Student: The target is a bacterial virulence factor domain-containing protein, possibly just one domain of it. Its site spans helices, neighbouring strands and loops, and the binder is an antibody Fv.

Target: MAEYKILYWKDIPAQIKVFEGRRPISYPLPTIFQEEIDRIAMEQGILDSNKYLEYWHWTERAERNGTAAEVINALVKEFEEKFPNL

Starting design: VH: QVQLVQSGAEVKKPGASVKVSCKASGYTFTRFVLNWVRQATGQGLEWMGGMLPLIDLTGYAQKFQGRVTMTTNTAISTAYMELSSLRSEDTAVYYCVRRILGARLALLGDQDAPWGQGTLVTVSS VL: QSVLTQPPSASGTPGQRVTISCSGSSSNIGSYYVSWYQQLPGTAPKLLIYSNNKRPSGVPDRFSGSKSGTSASLAIGGLQSEDEADYYCAAWDRRSYLEWVFGGGTRLTVL

Predicted structure:
Amino acid sequence: MAEYKILYWKDIPAQIKVFEGRRPISYPLPTIFQEEIDRIAMEQGILDSNKYLEYWHWTERAERNGTAAEVINALVKEFEEKFPNL
Amino acid sequence: QVQLVQSGAEVKKPGASVKVSCKASGYTFTRFVLNWVRQATGQGLEWMGGMLPLIDLTGYAQKFQGRVTMTTNTAISTAYMELSSLRSEDTAVYYCVRRILGARLALLGDQDAPWGQGTLVTVSS
Amino acid sequence: QSVLTQPPSASGTPGQRVTISCSGSSSNIGSYYVSWYQQLPGTAPKLLIYSNNKRPSGVPDRFSGSKSGTSASLAIGGLQSEDEADYYCAAWDRRSYLEWVFGGGTRLTVL
């Protein structure tokens, strides 16, 4: 069992944090997700640092069977399937 | 006045770890990215990673994945960089550097990018 | 290997104009603003140019920057002996979050 949480900007995922032992593992999603965040922020005029920062949020911690690496790989695949047009 | 004050020089043996601190003042600590950049003698600048405390956002350079940990203590506005499994090629001056984060950073008018004074870490047997 | 490419050295005589190039890619200079840092011997780097072509307070107007496509340039006019330093270009890179990339540095010698 590994605990994890997801970092979002609005509804676009950006990073996975996995808790295995005492040291969490931070894993950035593929660059296409950052590119989408940048595109949406520019399109909607969210350019001020304070306003931009307000849209970042972590989910609540969740649990999933597997090692940290297995959980990360599964989550990345699920996100890529959820956002196929990126 | 924005200031970044780093901990003092360290001498370490191969295989050890080092933890460098960076105490910040003069700004809202949690709302800016704090980067760690190192420079070996006679060499260029090398980004190691950065952290935005407000949302616990961390990014590490691929070269240092698994060896570097960046943390903060927001109560005392202090950032830490810990590098493990030291080798002689890790001998360098380590800097903390403040940067702003926003969409495409290029749209921000932040003309202030303060660096810490640097921390020499020497790894020798 | 630096992500951004700079010439390793440059030189000029007092009063001359010197240009230092910086070459990147679409993931960095092509997408984000360029900054330049001056590093005098034995000191931390100091911000010289931000947002491609803007100078912080206290930086003389003989320093100027420009960007075209995936390349950037630092120009130093009216070269002075105190300009002898290492110069680095830098940019954000969208390959991963928070990634910051540097040029290999240019050692400027004032003859």

Tutor: Every structure and outcome here is computed, and none has been confirmed by experiment. Numbering runs sequentially along each chain, without an antibody scheme. Binder residues are labelled heavy-chain or light-chain, and all others are the target's. Each round modifies the parent, the best design so far.

Student: Round 1 is heavy-chain R31M + light-chain Y97M. The arginine, in CDR-H1, hydrogen-bonds to N50 and rests against L53; the tyrosine, in CDR-L3, lies against Q34 and W56. Would this variant lose grip?

Tutor: Yes, its predicted grip loosens. No reliable pose emerges. Methionine may be a poor substitute for the arginine's polar tip, the tyrosine's ring, or both.

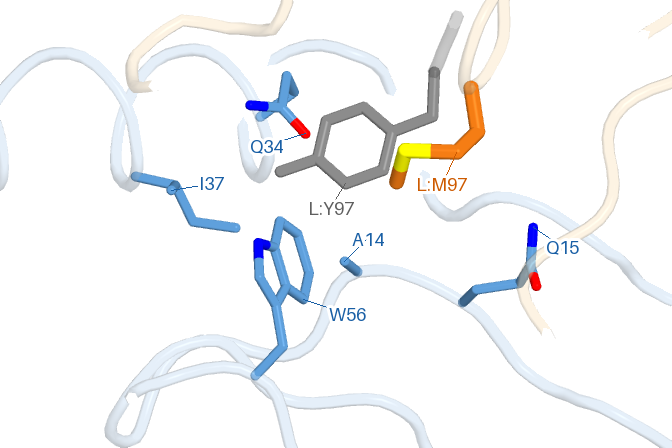
Light-chain Y97M near Q34 and W56, with the old side chain gray, the new one orange and target residues blue. Throughout, dashed lines are the polar contacts of just the one model drawn; the description keeps to bonds found in a majority of the models.

Student: Round 2 changes the same residues with heavy-chain R31V + light-chain Y97F. Does that improve, impair or maintain binding?

Tutor: It likely impairs binding severely, and the pose is uncertain. Keeping an aromatic ring is not enough in this pair, perhaps because both replacements discard hydrogen-bonding groups.

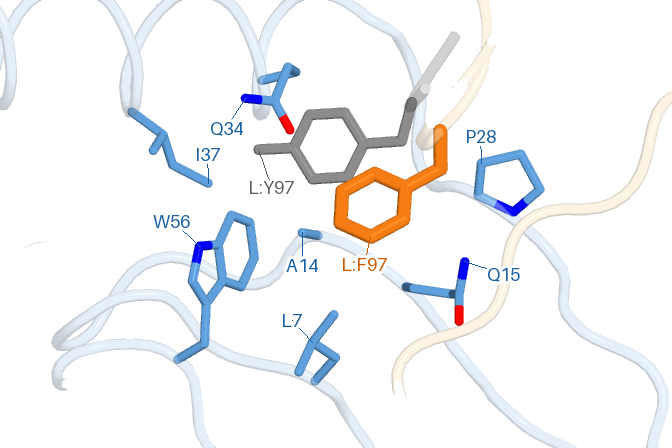
Light-chain Y97F near Q34, I37 and W56.

Student: Round 3 is heavy-chain I55F + A103V. The isoleucine, in CDR-H2, contacts L7 and W56, with a backbone hydrogen bond to W58. The alanine, in CDR-H3, meets Y52. Is the pair beneficial?

Tutor: No, it is predicted to be highly detrimental. There is no dependable structure to inspect, but both side chains grow, so crowding is plausible.

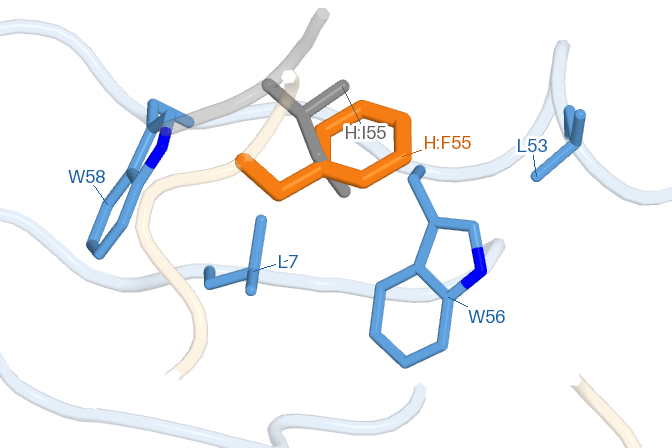
Heavy-chain I55F near L7, W56 and W58.

Student: Round 4 puts heavy-chain I55W + A103I at those same contacts. Would the grip loosen?

Tutor: Yes, the modelled grip loosens greatly, with no settled pose. These residues are larger still, suggesting that at least one position has little spare room.

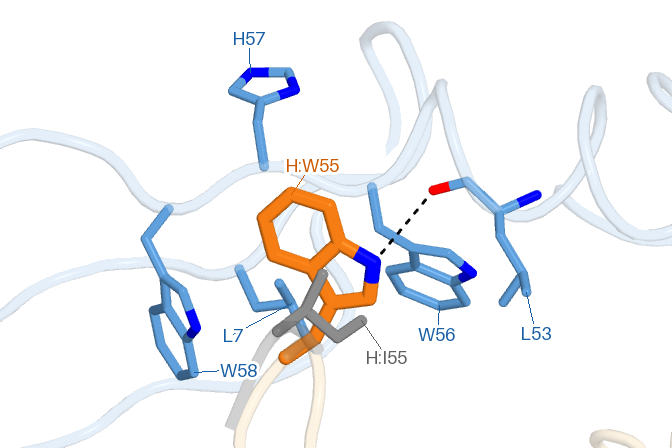
Heavy-chain I55W near L53, W56 and W58.

Student: Round 5 is heavy-chain D56I + G102N + light-chain Y97R. The aspartate makes a salt bridge and a backbone hydrogen bond with K17, the glycine grazes Y52, and the tyrosine meets Q34 and W56. What is your estimate?

Tutor: Predicted binding is much impaired, and the binder cannot be placed reliably. Removing a negative charge beside K17 could contribute, though the three changes cannot be separated.

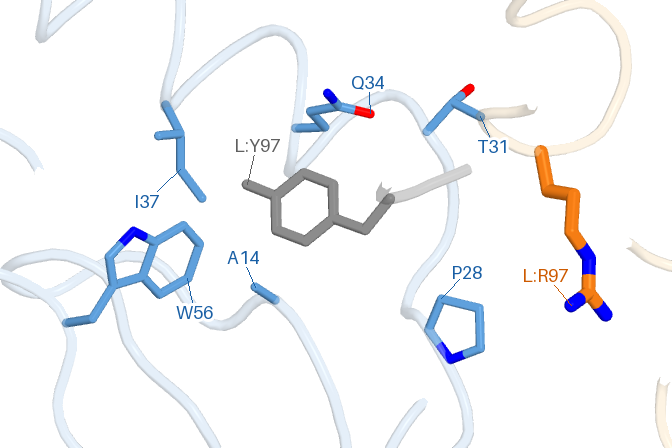
Light-chain Y97R near Q34 and W56, with the variant laid onto the parent's pose.

Student: Round 6 is heavy-chain D56S + L57E + I100F. The aspartate pairs with K17, the leucine brushes L7 and Q15, and the isoleucine sits against S49. Does this help engagement?

Tutor: No, it is expected to hurt badly. With the pose unresolved, I can only infer that a neighbouring glutamate may not replace the aspartate, or that phenylalanine fits poorly.

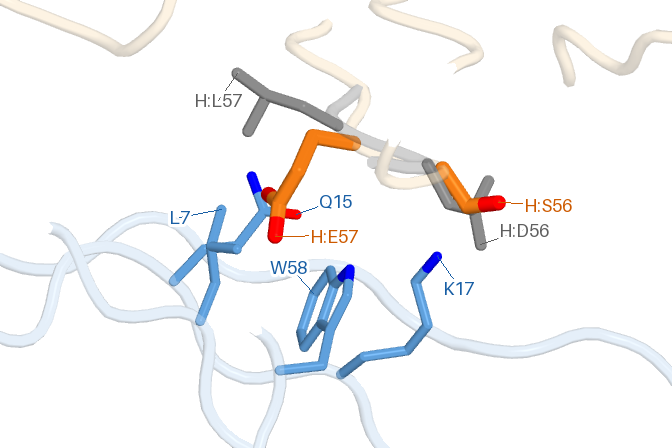
Heavy-chain D56S + L57E near L7, Q15 and K17, laid onto the parent's pose.

Student: Round 7 is heavy-chain I100T + L107V, both in CDR-H3. The isoleucine contacts S49, and the leucine just reaches L47. Would it lose grip?

Tutor: No, its computed grip stays about the same, and the parent is retained. Threonine only skims S49, valine has no consistent contact, and heavy-chain L101 loses its backbone bond to S49. Neither original side chain seems essential.

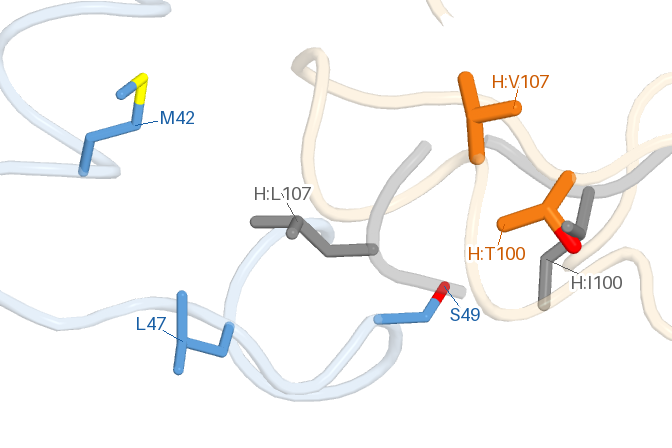
Heavy-chain I100T + L107V near M42, L47 and S49.

Student: Round 8 is heavy-chain L52V + A103P + light-chain R94S. The leucine grazes L53, the alanine meets Y52, and the arginine forms a salt bridge with E35. How does binding fare?

Tutor: It likely improves, and this becomes the parent. Proline nestles against A41, L47 and Y52, valine still grazes L53, and serine gives up the salt bridge. Light-chain Y97 gains a backbone bond to Q34, while heavy-chain I55 trades L7 for L53. Proline's compact ring may suit that hydrophobic patch and steady the loop, but it cannot take sole credit.

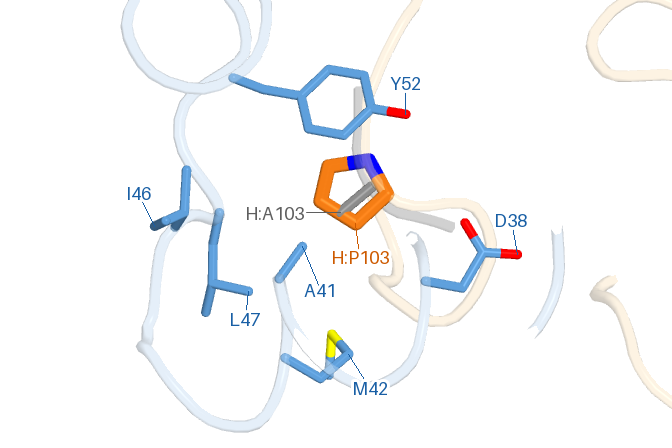
Heavy-chain A103P near A41, L47 and Y52.

Student: Round 9 is heavy-chain R31Y + R104E. The first arginine contacts N50 and L53; the second now hydrogen-bonds to Q34 and forms a salt bridge with D38. Can this be regarded as beneficial?

Tutor: No, it is strongly detrimental in the prediction, which offers no trustworthy pose. Glutamate could repel D38, and losing the arginine at N50 may add to the cost.

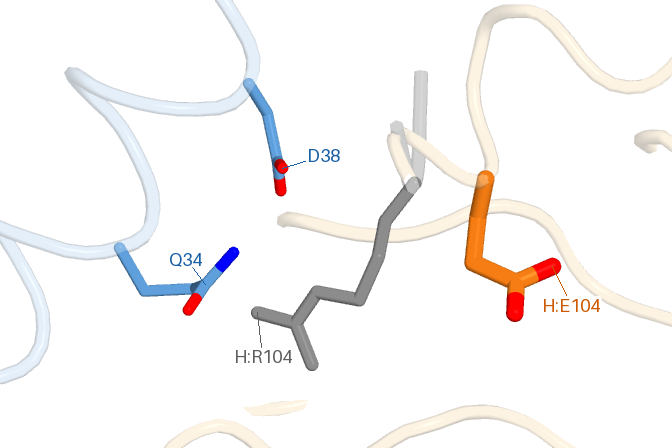
Heavy-chain R104E near Q34 and D38.

Student: Round 10 is heavy-chain P103L + light-chain S94Q. The proline contacts A41, L47 and Y52; the serine brushes T31, Q34 and E35. Would the hold weaken?

Tutor: Yes, the predicted hold weakens sharply. Leucine keeps the proline's partners and adds D38, while glutamine meets T31 and hydrogen-bonds to E35. However, heavy-chain I100 and L101 lose contacts with S49, and heavy-chain I55 leaves L53. Added bulk may gain local contacts while displacing others.

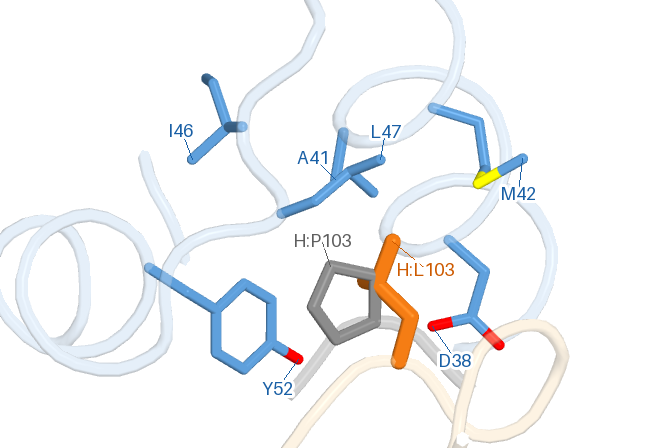
Heavy-chain P103L near D38, A41, L47 and Y52.

Student: Round 11 is heavy-chain I100K + L105R. The isoleucine rests on S49, and the leucine on D38 and M42. Is binding improved, impaired or maintained?

Tutor: Likely improved, and both changes carry forward. Lysine only brushes S49, while arginine keeps M42 and forms a salt bridge with E35. Heavy-chain A106 also reaches M42, though heavy-chain R104 loses some contact with D38. Positive charge plausibly suits this helix's acidic face.

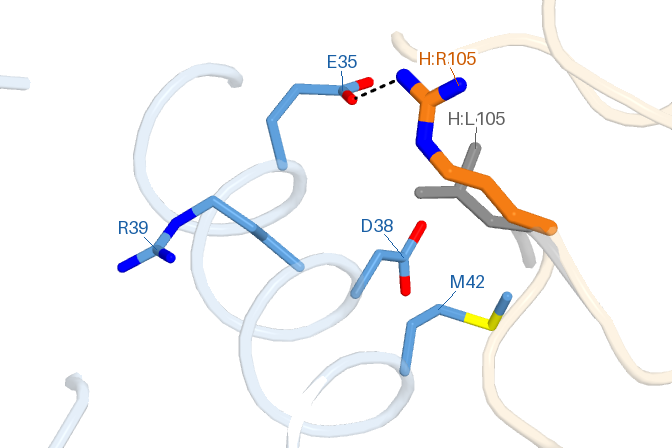
Heavy-chain L105R near E35, D38 and M42.

Student: Round 12 is heavy-chain L57N + P103M. The leucine now lies against L7, and the proline against A41, L47 and Y52. Is there a benefit?

Tutor: No, a large loss is predicted. Asparagine keeps L7, but methionine meets D38 and Y52 while giving up A41 and L47. A long, flexible side chain may seat the loop less well than proline.

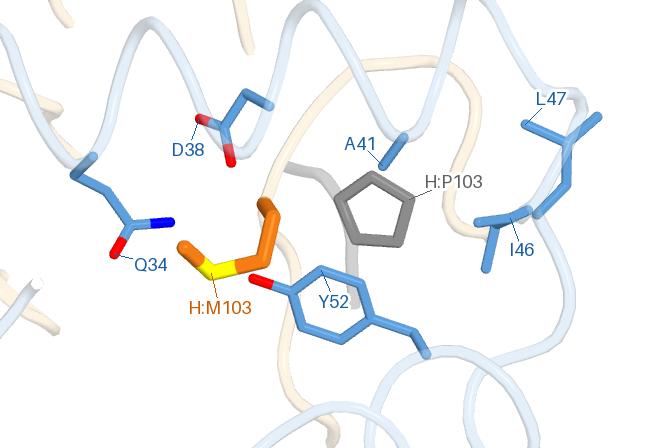
Heavy-chain P103M near D38, A41, L47 and Y52.

Student: Round 13 is heavy-chain A106G + light-chain R95P. The alanine contacts M42, and the arginine skims T31. Would the binder lose grip?

Tutor: Yes, its expected grip loosens. Glycine makes no lasting contact, heavy-chain R105 also leaves M42, and proline only grazes T31 and Q34. New hydrogen bonds appear elsewhere, but perhaps cannot offset a floppier loop and less cover for M42.

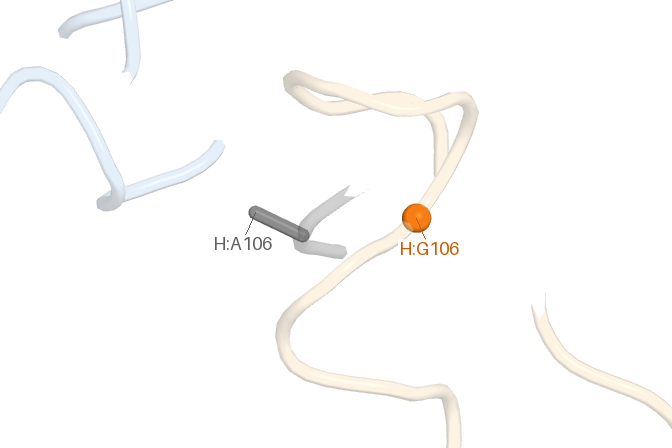
Heavy-chain A106G, with the parent laid onto the new pose and no target residue close enough to draw.

Student: Round 14 is heavy-chain L107P + light-chain Y97P. The leucine has no steady partner; the tyrosine contacts A14, Q34 and W56, with hydrogen bonds to Q34. What do you expect for binding?

Tutor: It likely improves, giving a new parent. The heavy-chain proline stays clear of the target, and the light-chain proline keeps only W56. Elsewhere, heavy-chain D56 gains a salt bridge with K5 and a backbone bond to W58, and heavy-chain L101 reaches L53. The prolines' own contacts do not explain the gain; they may favor loop shapes that seat the binder better.

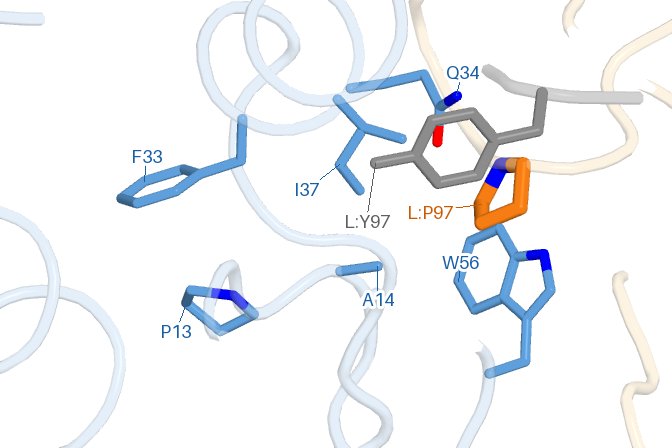
Light-chain Y97P near A14, Q34 and W56.

Student: Round 15 is heavy-chain L101V + light-chain S96Y. The leucine lies against Y52 and L53 with a backbone bond to S49, and the serine meets P28. Is that beneficial?

Tutor: No, it is modelled as detrimental. Valine keeps the same partners, but tyrosine leaves P28 and merely brushes T31. Heavy-chain D56 loses its bonds to K5 and W58, suggesting a shift across the interface.

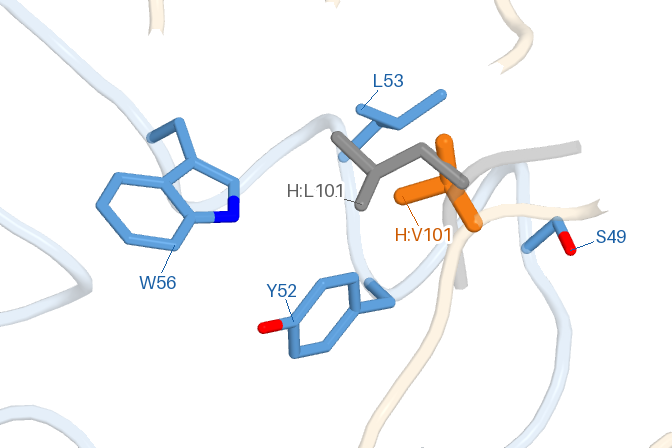
Heavy-chain L101V near S49, Y52 and L53.

Student: Round 16 is heavy-chain R31L + light-chain R95S + S96A. The original residues hydrogen-bond to N50, rest on T31 and meet P28, respectively. Would the grip slacken?

Tutor: Yes, the predicted grip is far weaker. Leucine contacts L53 but cannot make arginine's bond to N50, serine only skims T31, and alanine loses P28. Heavy-chain D56 again loses its K5 and W58 bonds. These losses probably add up.

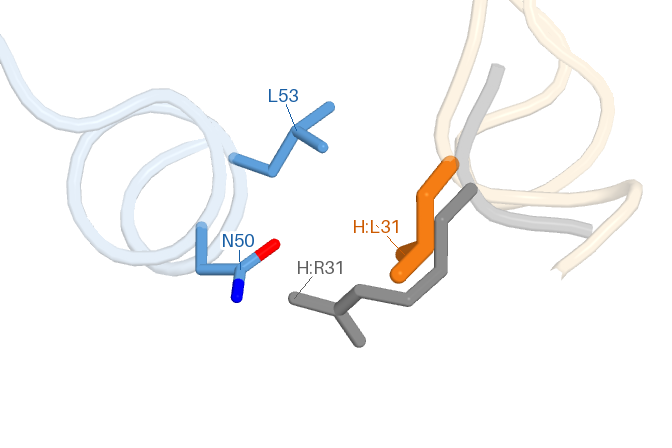
Heavy-chain R31L near N50 and L53.

Student: Round 17 is heavy-chain I55F + P103F. The isoleucine contacts W56 and bonds through its backbone to W58; the proline now sits among I46, L47 and Y52. How would you estimate the effect?

Tutor: It likely impairs binding greatly, leaving no credible pose. Crowding at one or both positions would fit the earlier enlargements there.

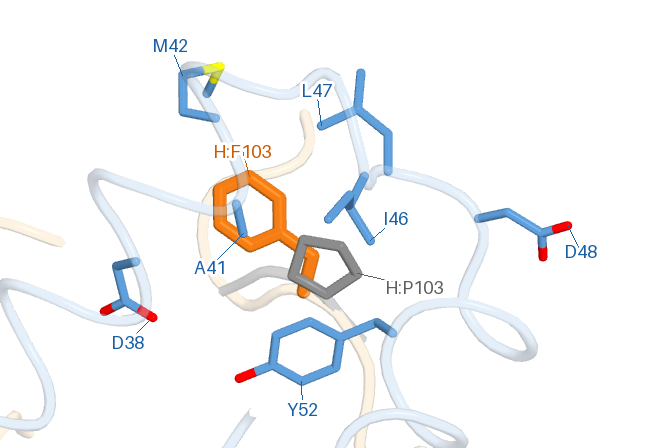
Heavy-chain P103F near I46, L47 and Y52.

Student: Which design is best overall?

Tutor: The round 14 design, predicted to bind far better than the start. It carries heavy-chain L52V + I100K + A103P + L105R + L107P and light-chain R94S + Y97P.

Final design: VH: QVQLVQSGAEVKKPGASVKVSCKASGYTFTRFVLNWVRQATGQGLEWMGGMVPLIDLTGYAQKFQGRVTMTTNTAISTAYMELSSLRSEDTAVYYCVRRKLGPRRAPLGDQDAPWGQGTLVTVSS VL: QSVLTQPPSASGTPGQRVTISCSGSSSNIGSYYVSWYQQLPGTAPKLLIYSNNKRPSGVPDRFSGSKSGTSASLAIGGLQSEDEADYYCAAWDSRSPLEWVFGGGTRLTVL

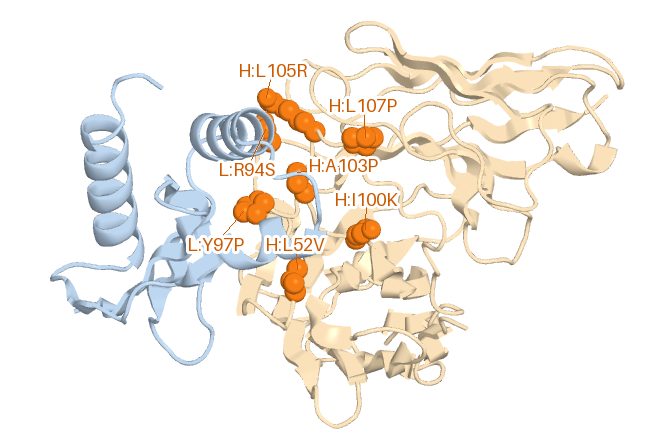
The final complex, with the target pale blue, the binder pale orange and side chains that differ from the start as orange spheres.

Student: What does this target want from a binder?

Tutor: The predictions favor a CDR-H3 with both hydrophobic and positive residues. Heavy-chain P103 fits compactly against I46, L47 and Y52, while heavy-chain L101 covers Y52 and L53 and bonds through its backbone to S49. Heavy-chain R104 pairs with D38, and heavy-chain R105 lies over D38 and M42.

Along the strands, they favor an aliphatic heavy-chain I55 against W56, an acidic heavy-chain D56 near K5, and heavy-chain L57 on L7. Heavy-chain R31 supplies a hydrogen-bond donor for N50. Small residues appear to suit much of CDR-L3, with light-chain S94 at E35, light-chain S96 at P28 and light-chain P97 at W56.

They argue against bulk at heavy-chain positions 55 and 103, replacing heavy-chain R31 or D56, reversing the charge facing D38, and uncovering M42. Every round combines changes, so each single-position preference remains an inference.